The starting design was a nanobody set against the bromodomain of Abo2, an ATPase from Schizosaccharomyces pombe. It lay across a mostly helical, lysine-rich surface.

Target: KIKNKIQVKLSSILEMLRSRYKKFKKPIIDLNDIYIDESNERVVKGKSKDNFEYFLSGNTVTRKKDNACFKMMNFEEIERRLWSGRYCTPKEFLRDIKMIKQDAILSGDVNLKHKAKEMFAHAELNVDEL

Starting nanobody: QVQLVESGGGLVQAGGSLTLSCVASGRTFSLYNMGWFRQAPGKEREFVAAINWDDGITNYADSVKGRFTISRDDAKNTVYLQMNSLKPEETAVYYCAATDIIDPEYLDDPDNYWGQGTQVTVSS

Backbone model:
């Protein structure tokens, strides 16, 4: 399949980010650790290993304690969007990368916050060099 | 990184209107939540208004709801604060901010960018 010039460059940046920041391959809220009551198809309540309760609605996860809303963005989803041609500009790619950073800050996990800030800074620098 | 420059402040009579502007230079303006804060002499900096980067949703302090309007123009890298029906107690230095999260408890984060401020004086 023919890739355009911007897809090739963004794919290279994504590969670098995936190799350095493996924690962001999947959403930072691990849904596998949340018990989900499937009897209520519109709202699914769960409790994760971090001892917080969450409400799930579509692709949005809301933490009950403070109503923090997580976008659940991750490198796997960004890769899917990249392959489907959804990124017409590098800024659209950075927008999705920024959602990972925002979720990490909202999580309250100091290590994730630090790694996400570093990850986004690397993404931004590489995009600026295009 | 991001440099913010406010303008539009000045002296205005109570009941009057002003429009503040904040022009961003540098990187990816469209990826930041933009907000206005103000600080009167001897008081702590307080939140006035914010506009989210991802969905454009706006938030206002209760004291200014219905009178102030925040907007952004990503093509011009500019955020605006339209202030109507100004009151003398709104005399303050107004600061533009670019942040990952609009939260008073997050103001000290080193990733936040602040402008130099513009003075608004509302006379009675």
């Amino acid at each position: 399949k023919i890739k355009n010039k911007i897809q090739v460059k963004l794919s290279s940046i994504l590969e670098m980010l995936r190799s350095r920041y493996k924690k962001f391959k999947k959403p930072i809220i691990d849904l596998n650790d949340i018990y989900i009551d499937e009897s209520n198809e519109r709202v699914v309540k769960g409790k994760s290993k971090d001892n917080f309760e969450y409400f799930l609605s579509g692709n949005t996860v809301t933490r009950k304690k403070d109503n923090a809303c997580f976008k659940m963005m991750n490198f796997e989803e960004i890769e899917r969007r990249l392959w489907s041609g959804r990124y017409c500009t590098p800024k659209e790619f950075l927008r999705d990368i920024k959602m990972i950073k925002q979720d990490a800050i909202l999580s309250g996990d100091v290590n994730l916050k630090h790694k996400a800030k570093e990850m986004f800074a690397h993404a931004e620098l590489n995009v600026d060099e295009l | 990184q991001v440099q913010l420059v406010e303008s539009g402040g000045g002296l205005v009579q109570a009941g009057g209107s002003l429009t503040l502007s904040c022009v961003a230079s540098g990187r990816t303006f469209s990826l930041y939540n933009m907000g206005w804060f103000r600080q009167a002499p001897g008081k702590e900096r307080e939140f006035v208004a914010a506009i989210n980067w991802d969905d454009g949703i706006t938030n206002y302090a209760d004291s200014v709801k219905g009178r102030f309007t925040i907007s952004r123009d990503d093509a011009k890298n500019t955020v605006y604060l339209q202030m109507n029906s100004l009151k003398p107690e709104e005399t303050a230095v107004y600061y533009c901010a670019a942040t990952d999260i609009i939260d008073p408890e997050y103001l000290d984060d080193p990733d936040n960018y602040w402008g130099q401020g513009t003075q608004v004086t509302v006379s009675s």

Numbering runs sequentially along each chain, without an antibody scheme. All structures and binding outcomes here were computed, with no affinity measurements behind them.

In CDR1, R27 and T28 reached the target's acidic D128 and E124, while L31 rested on its L94, R95 and F120. CDR2 placed W53 against target R95, K98 and M99, and paired D54 with K71. In CDR3, D100, D109 and D111 formed salt bridges to target lysines, and I101 and Y106 covered the target's I105.

## Candidate 1: W53Y

W53Y was predicted to bind more tightly than the start. The tryptophan had leaned on target R95, K98 and M99 and hydrogen-bonded to Q102. Tyrosine packed against R95, K98 and Q102 and added a hydrogen bond to the R95 backbone. Nearby, the binder's D54 settled onto M99 and D55 paired with K71, although R27 lost its bridge to D128. The smaller ring may have let CDR2 seat better. This became the incumbent.

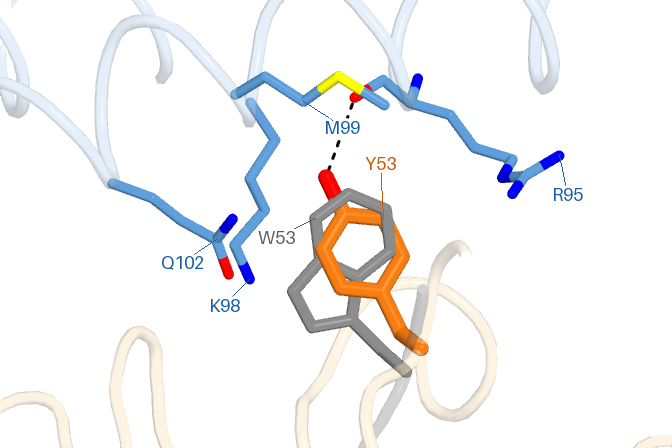
W53Y beside target R95, K98, M99 and Q102, with the old side chain gray, the new one orange and target residues blue. The close-ups each come from a single predicted structure, whose polar contacts are dashed; a bond that most other predictions lack is treated as absent in the text.

## Candidate 2: T28L/Y106F

With T28L/Y106F, predicted binding was far weaker. Position 28, which had no steady contact in the incumbent, now put leucine against target E124. In CDR3, phenylalanine only grazed the target's I105, where tyrosine had packed. Either a greasy group beside a carboxylate or the missing hydroxyl could have been responsible.

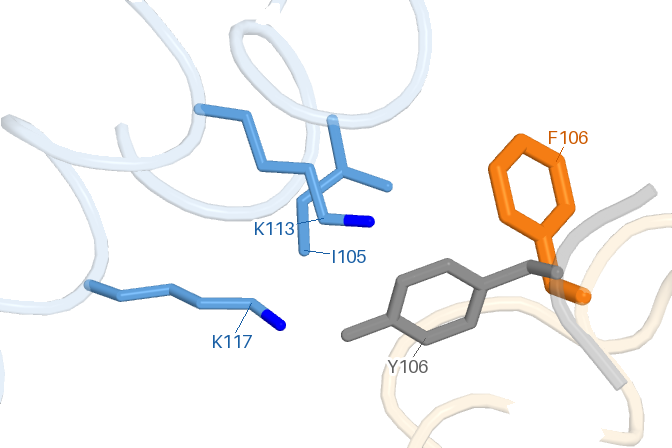
Y106F with target I105, K113 and K117.

## Candidate 3: D100E/D111Q

D100E/D111Q was predicted to bind much more weakly, and no reliable pose emerged. Binder D100 had bridged to target K98 and K101, and D111 to K117. Glutamate keeps the charge but carries it farther out, while glutamine removes it. These lysines may need closely placed carboxylates, though neither mutation was tried alone.

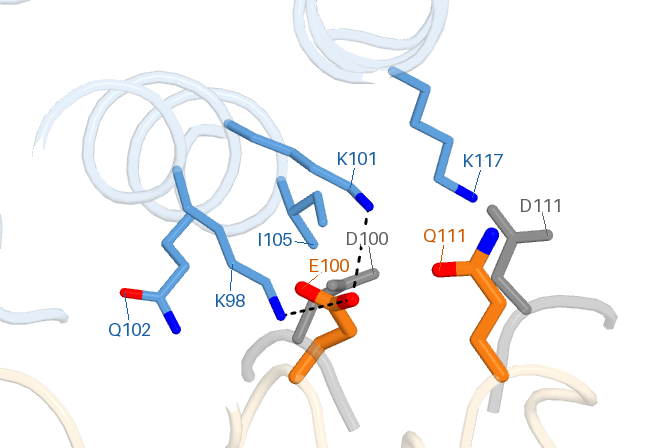
D100E/D111Q near target K98, K101, Q102, I105 and K117.

## Candidate 4: D54Q/D55Q

Predicted binding fell sharply for D54Q/D55Q, which could not be placed with confidence. Both CDR2 aspartates had paired with K71, on a target loop. Neutral amides cannot replace those salt bridges, suggesting that this corner needs negative charge from at least one of the two.

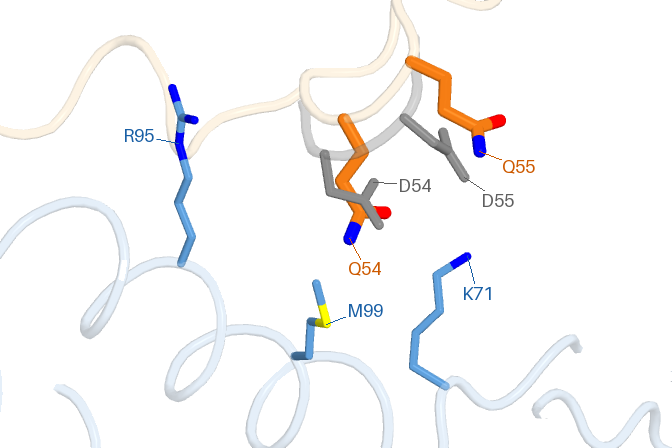
D54Q/D55Q near target K71, R95 and M99.

## Candidate 5: Y53K

The Y53K candidate was expected to bind far more weakly and had no dependable pose. The binder's tyrosine had lain against target R95, K98 and Q102. Lysine probably both sacrificed that flat packing surface and brought a positive charge between two others.

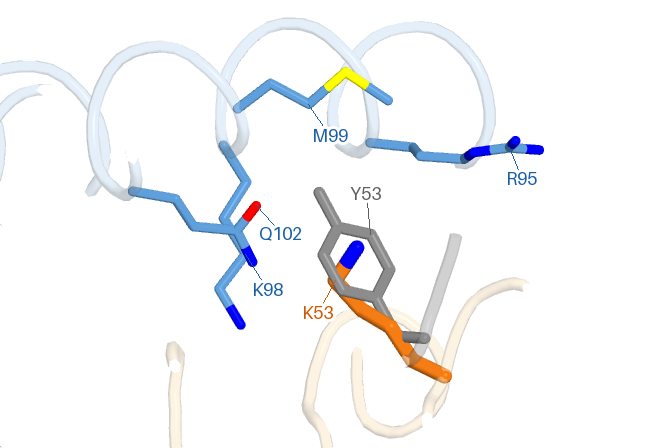
Y53K among target R95, K98, M99 and Q102.

## Candidate 6: L31Y

L31Y was predicted to bind more tightly than the incumbent. Leucine had touched target L94 and R95, with a backbone hydrogen bond to K98. Tyrosine kept all that, extended the packing to K98 and F120, and hydrogen-bonded to E124. A ring with a polar tip seems well suited to this hydrophobic patch with an acid at its edge. The binder's R27 also regained its bridge to D128, while D109 let go of K113. The incumbent now carried L31Y/W53Y.

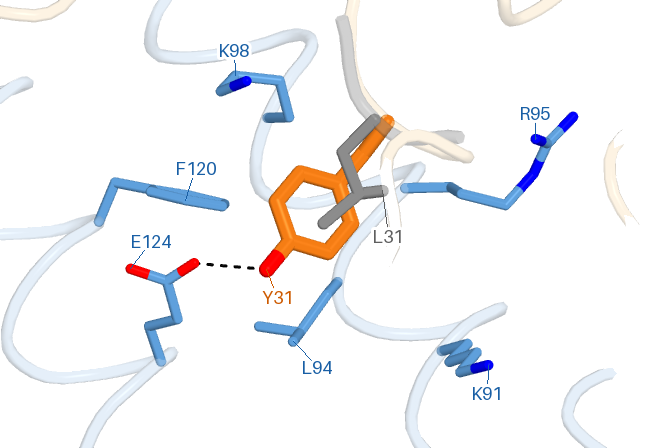
L31Y with target K91, L94, R95, K98, F120 and E124.

## Candidate 7: Y31I/Y53W

For Y31I/Y53W, the prediction was much weaker binding, without a trustworthy pose. Both binder tyrosines had combined packing with hydrogen bonds, Y31 to target E124 and Y53 to the helix backbone. Tryptophan had been tolerated in the start, which casts some suspicion on the short, branched isoleucine, but the combination could also have been at fault.

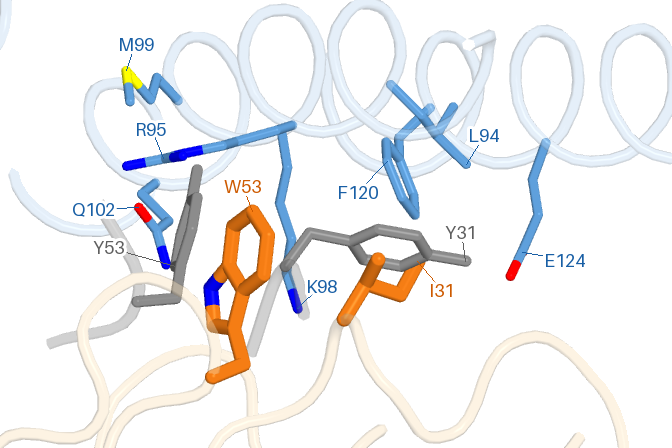
Y31I/Y53W with target L94, R95, K98, M99, Q102, F120 and E124.

## Candidate 8: S30Y/D103V

Tighter binding was predicted for S30Y/D103V. Serine had offered only a backbone hydrogen bond to target R95, whereas tyrosine spread over K91, E92 and R95, whose side chains have carbon stems a ring can rest on. Valine brushed the target's L106, where aspartate had made no lasting contact. Elsewhere, binder Y106 reached K113, and D74 lost a bridge to R95. The new ring was the more visible gain, but the two mutations were not separated, and both joined the incumbent.

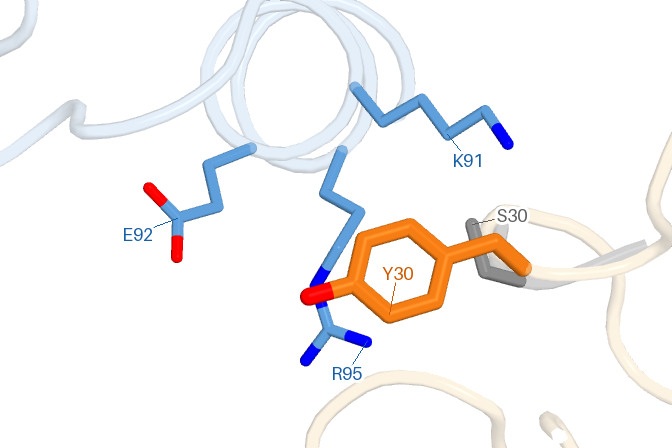
S30Y beside target K91, E92 and R95.

## Candidate 9: N33Y

N33Y was predicted to bind more weakly. Asparagine had hardly met target Q102, while tyrosine both packed against it and hydrogen-bonded to it. However, binder R27 lost packing on E124 and its bridge to D128, and Y30 left E92. The extra bulk may have shifted CDR1, costing more than the local gain.

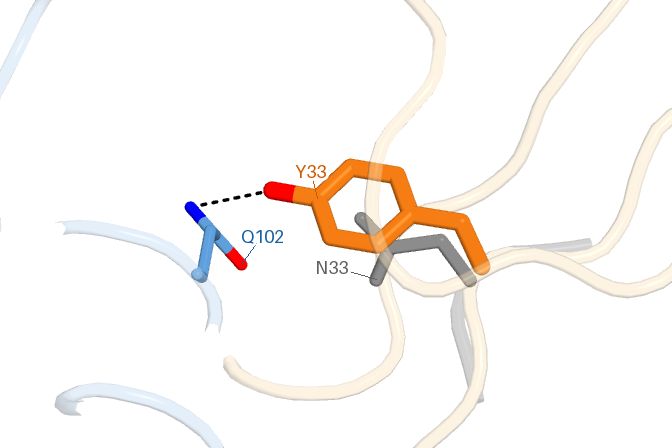
N33Y next to target Q102.

## Candidate 10: R27Y

R27Y left predicted binding about the same. Arginine had formed salt bridges with target E124 and D128, and tyrosine instead packed against D128 and hydrogen-bonded to it. Positive charge was apparently optional here. The incumbent kept R27.

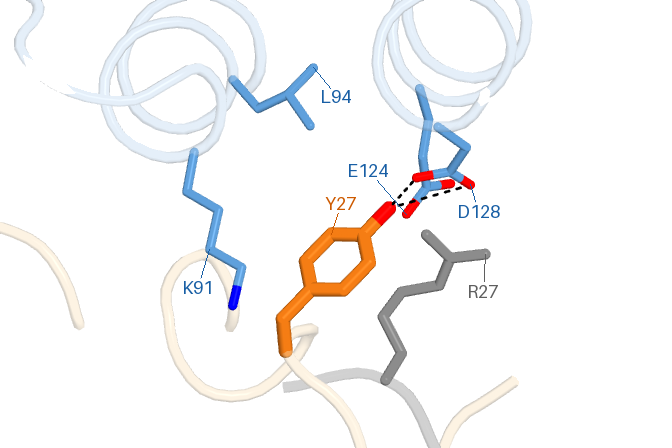
R27Y with target K91, L94, E124 and D128.

## Candidate 11: T99V/E105D

T99V/E105D made no appreciable difference to predicted binding. Neither CDR3 position touched the target consistently before or after, which probably explains why these conservative swaps passed unnoticed. They were not retained.

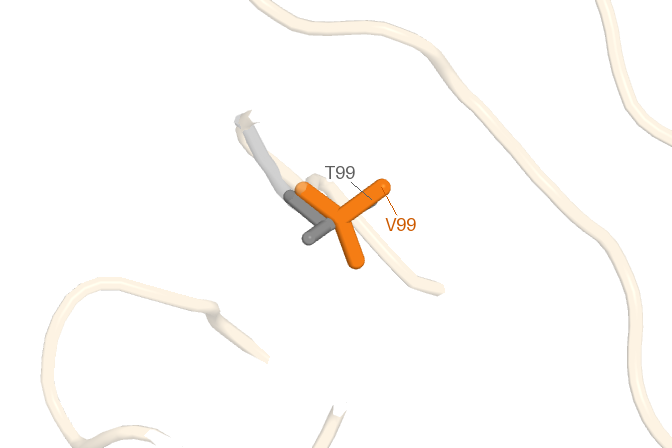
T99V, with no target residue close enough to be drawn.

## Candidate 12: Y53D

Y53D was predicted to bind far more weakly. Aspartate kept the hydrogen bond from the binder's backbone to target R95, but lost the ring's packing on R95, K98 and Q102 and the bond to the R95 backbone. It formed no salt bridge despite its basic neighbors. With lysine also costly here, the site seemed to call for a broad surface more than either charge.

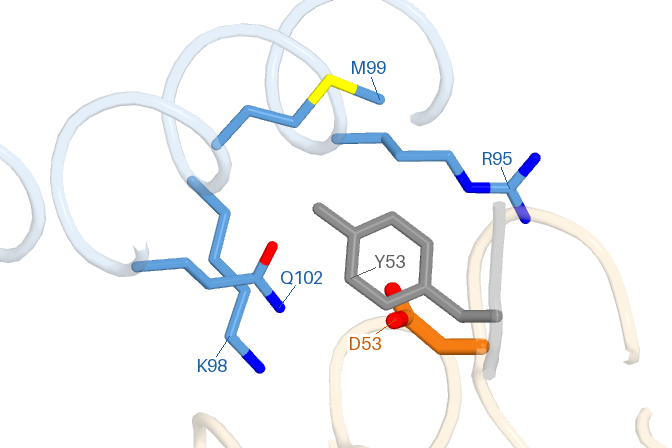
Y53D among target R95, K98, M99 and Q102.

## Candidate 13: R27L/Y106T

A large drop in predicted binding followed R27L/Y106T. Arginine had held target E124 and D128, and tyrosine had covered I105 and K113, but neither replacement kept a steady contact. Binder Y53 and D100 also stopped packing against K98. Both candidates that replaced Y106 fared poorly, hinting that it matters, although each carried a second mutation.

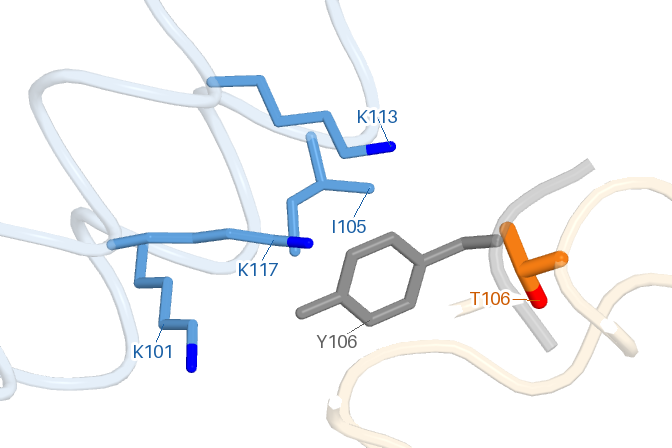
Y106T with target K101, I105, K113 and K117.

## Candidate 14: Y31F/I101V

Y31F/I101V was expected to bind more weakly than the incumbent. Phenylalanine stayed on target L94, K98 and F120 but lost R95 and, lacking a hydroxyl, the hydrogen bond to E124. Valine still touched I105 but fell short of Q102 and L106, which isoleucine had reached. Either small deletion could account for the decline.

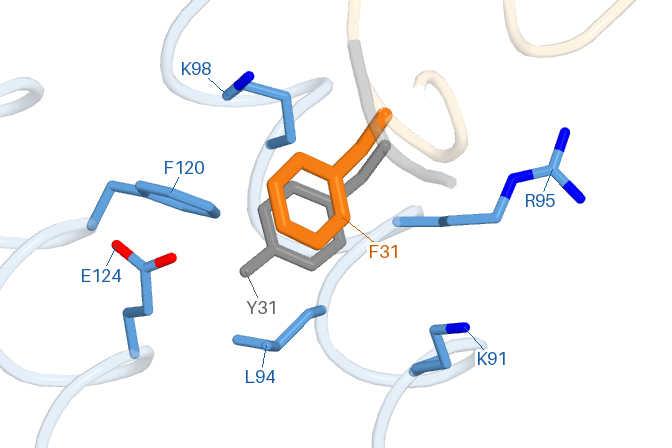
Y31F with target K91, L94, R95, K98, F120 and E124.

## Candidate 15: Y53I

Predicted binding was much weaker with Y53I. Isoleucine packed only on target R95, giving up the tyrosine's contacts with K98 and Q102 and its hydrogen bonds. Hydrophobicity alone appeared insufficient, since only aromatic residues had served well at this position.

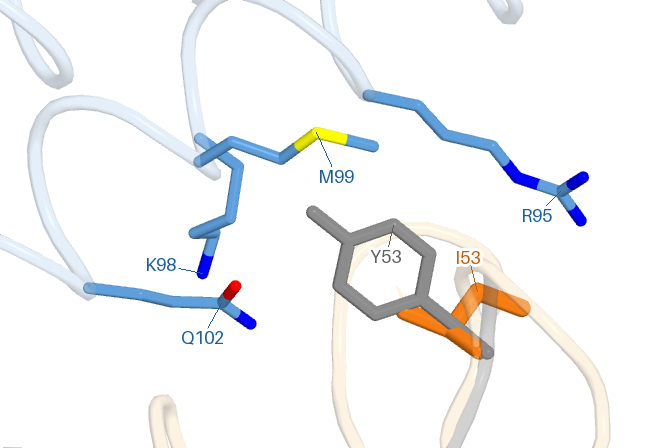
Y53I among target R95, K98, M99 and Q102.

## Candidate 16: D100R/V103L

D100R/V103L was predicted to bind far more weakly, and its placement was uncertain. Binder D100 had paired with target K98 and K101, so arginine presumably turned attraction into repulsion. V103 had only skimmed the target's L106, making leucine the less likely cause, though it was not tested separately.

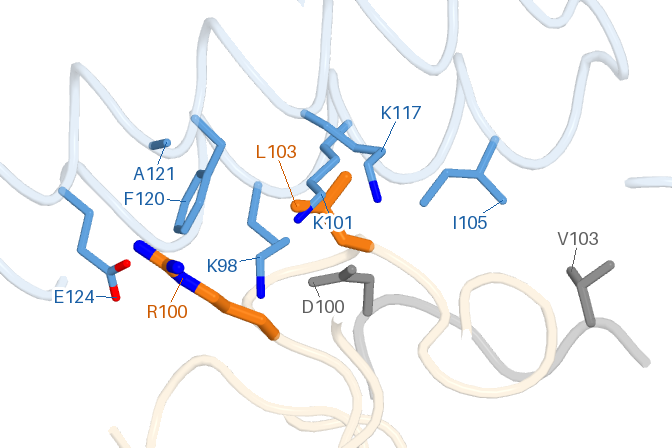
D100R/V103L laid onto the earlier design's pose, with target K98, K101, I105, K117, F120, A121 and E124.

## Candidate 17: T28D/Y30Q

T28D/Y30Q was predicted to bind about as tightly as the incumbent. Aspartate only skirted target K91, where threonine had packed. Glutamine kept the tyrosine's contact with K91, lost its packing on E92 and R95, and made a backbone hydrogen bond to R95. Binder R27 also lost its D128 bridge. The contacts do not readily explain the even result, but a ring at 30 was evidently not essential in this pairing. The incumbent stayed.

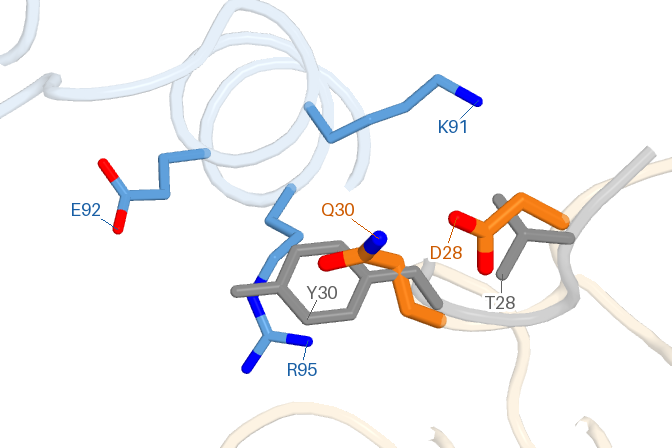
T28D/Y30Q with target K91, E92 and R95.

## The final design and the target's preferences

The best design overall was candidate 8, carrying S30Y/L31Y/W53Y/D103V. It had a confidently modelled interface and was predicted to bind far more tightly than the start.

Final nanobody: QVQLVESGGGLVQAGGSLTLSCVASGRTFYYYNMGWFRQAPGKEREFVAAINYDDGITNYADSVKGRFTISRDDAKNTVYLQMNSLKPEETAVYYCAATDIIVPEYLDDPDNYWGQGTQVTVSS

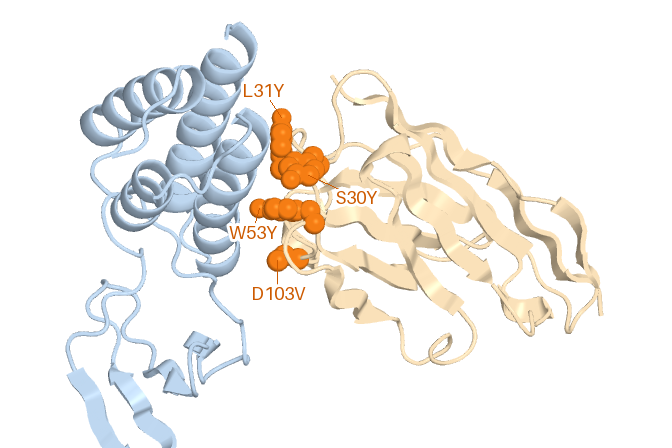
The whole final complex, with the target pale blue, the binder pale orange and side chains that differ from the start as orange spheres.

The predictions favored tyrosines at binder positions 31 and 53, each supported by a single mutation. Y31 covered the target's L94/F120 patch and hydrogen-bonded to E124, while Y53 lay along R95, K98 and Q102. Around these rings, they favored keeping aspartates opposite the lysines: D54 and D55 at K71, D100 at K98 and K101, and D111 at K101 and K117. I101 and Y106 looked worth preserving over target I105, although the evidence for them, as for the aspartates, came from paired mutations.

The edge of CDR1 was more forgiving, accepting arginine or tyrosine at 27 and, alongside D28, glutamine at 30. The predictions argued against charged or aliphatic residues at 53, a bulky ring at 33, and neutralizing or reversing the acids that face this basic surface.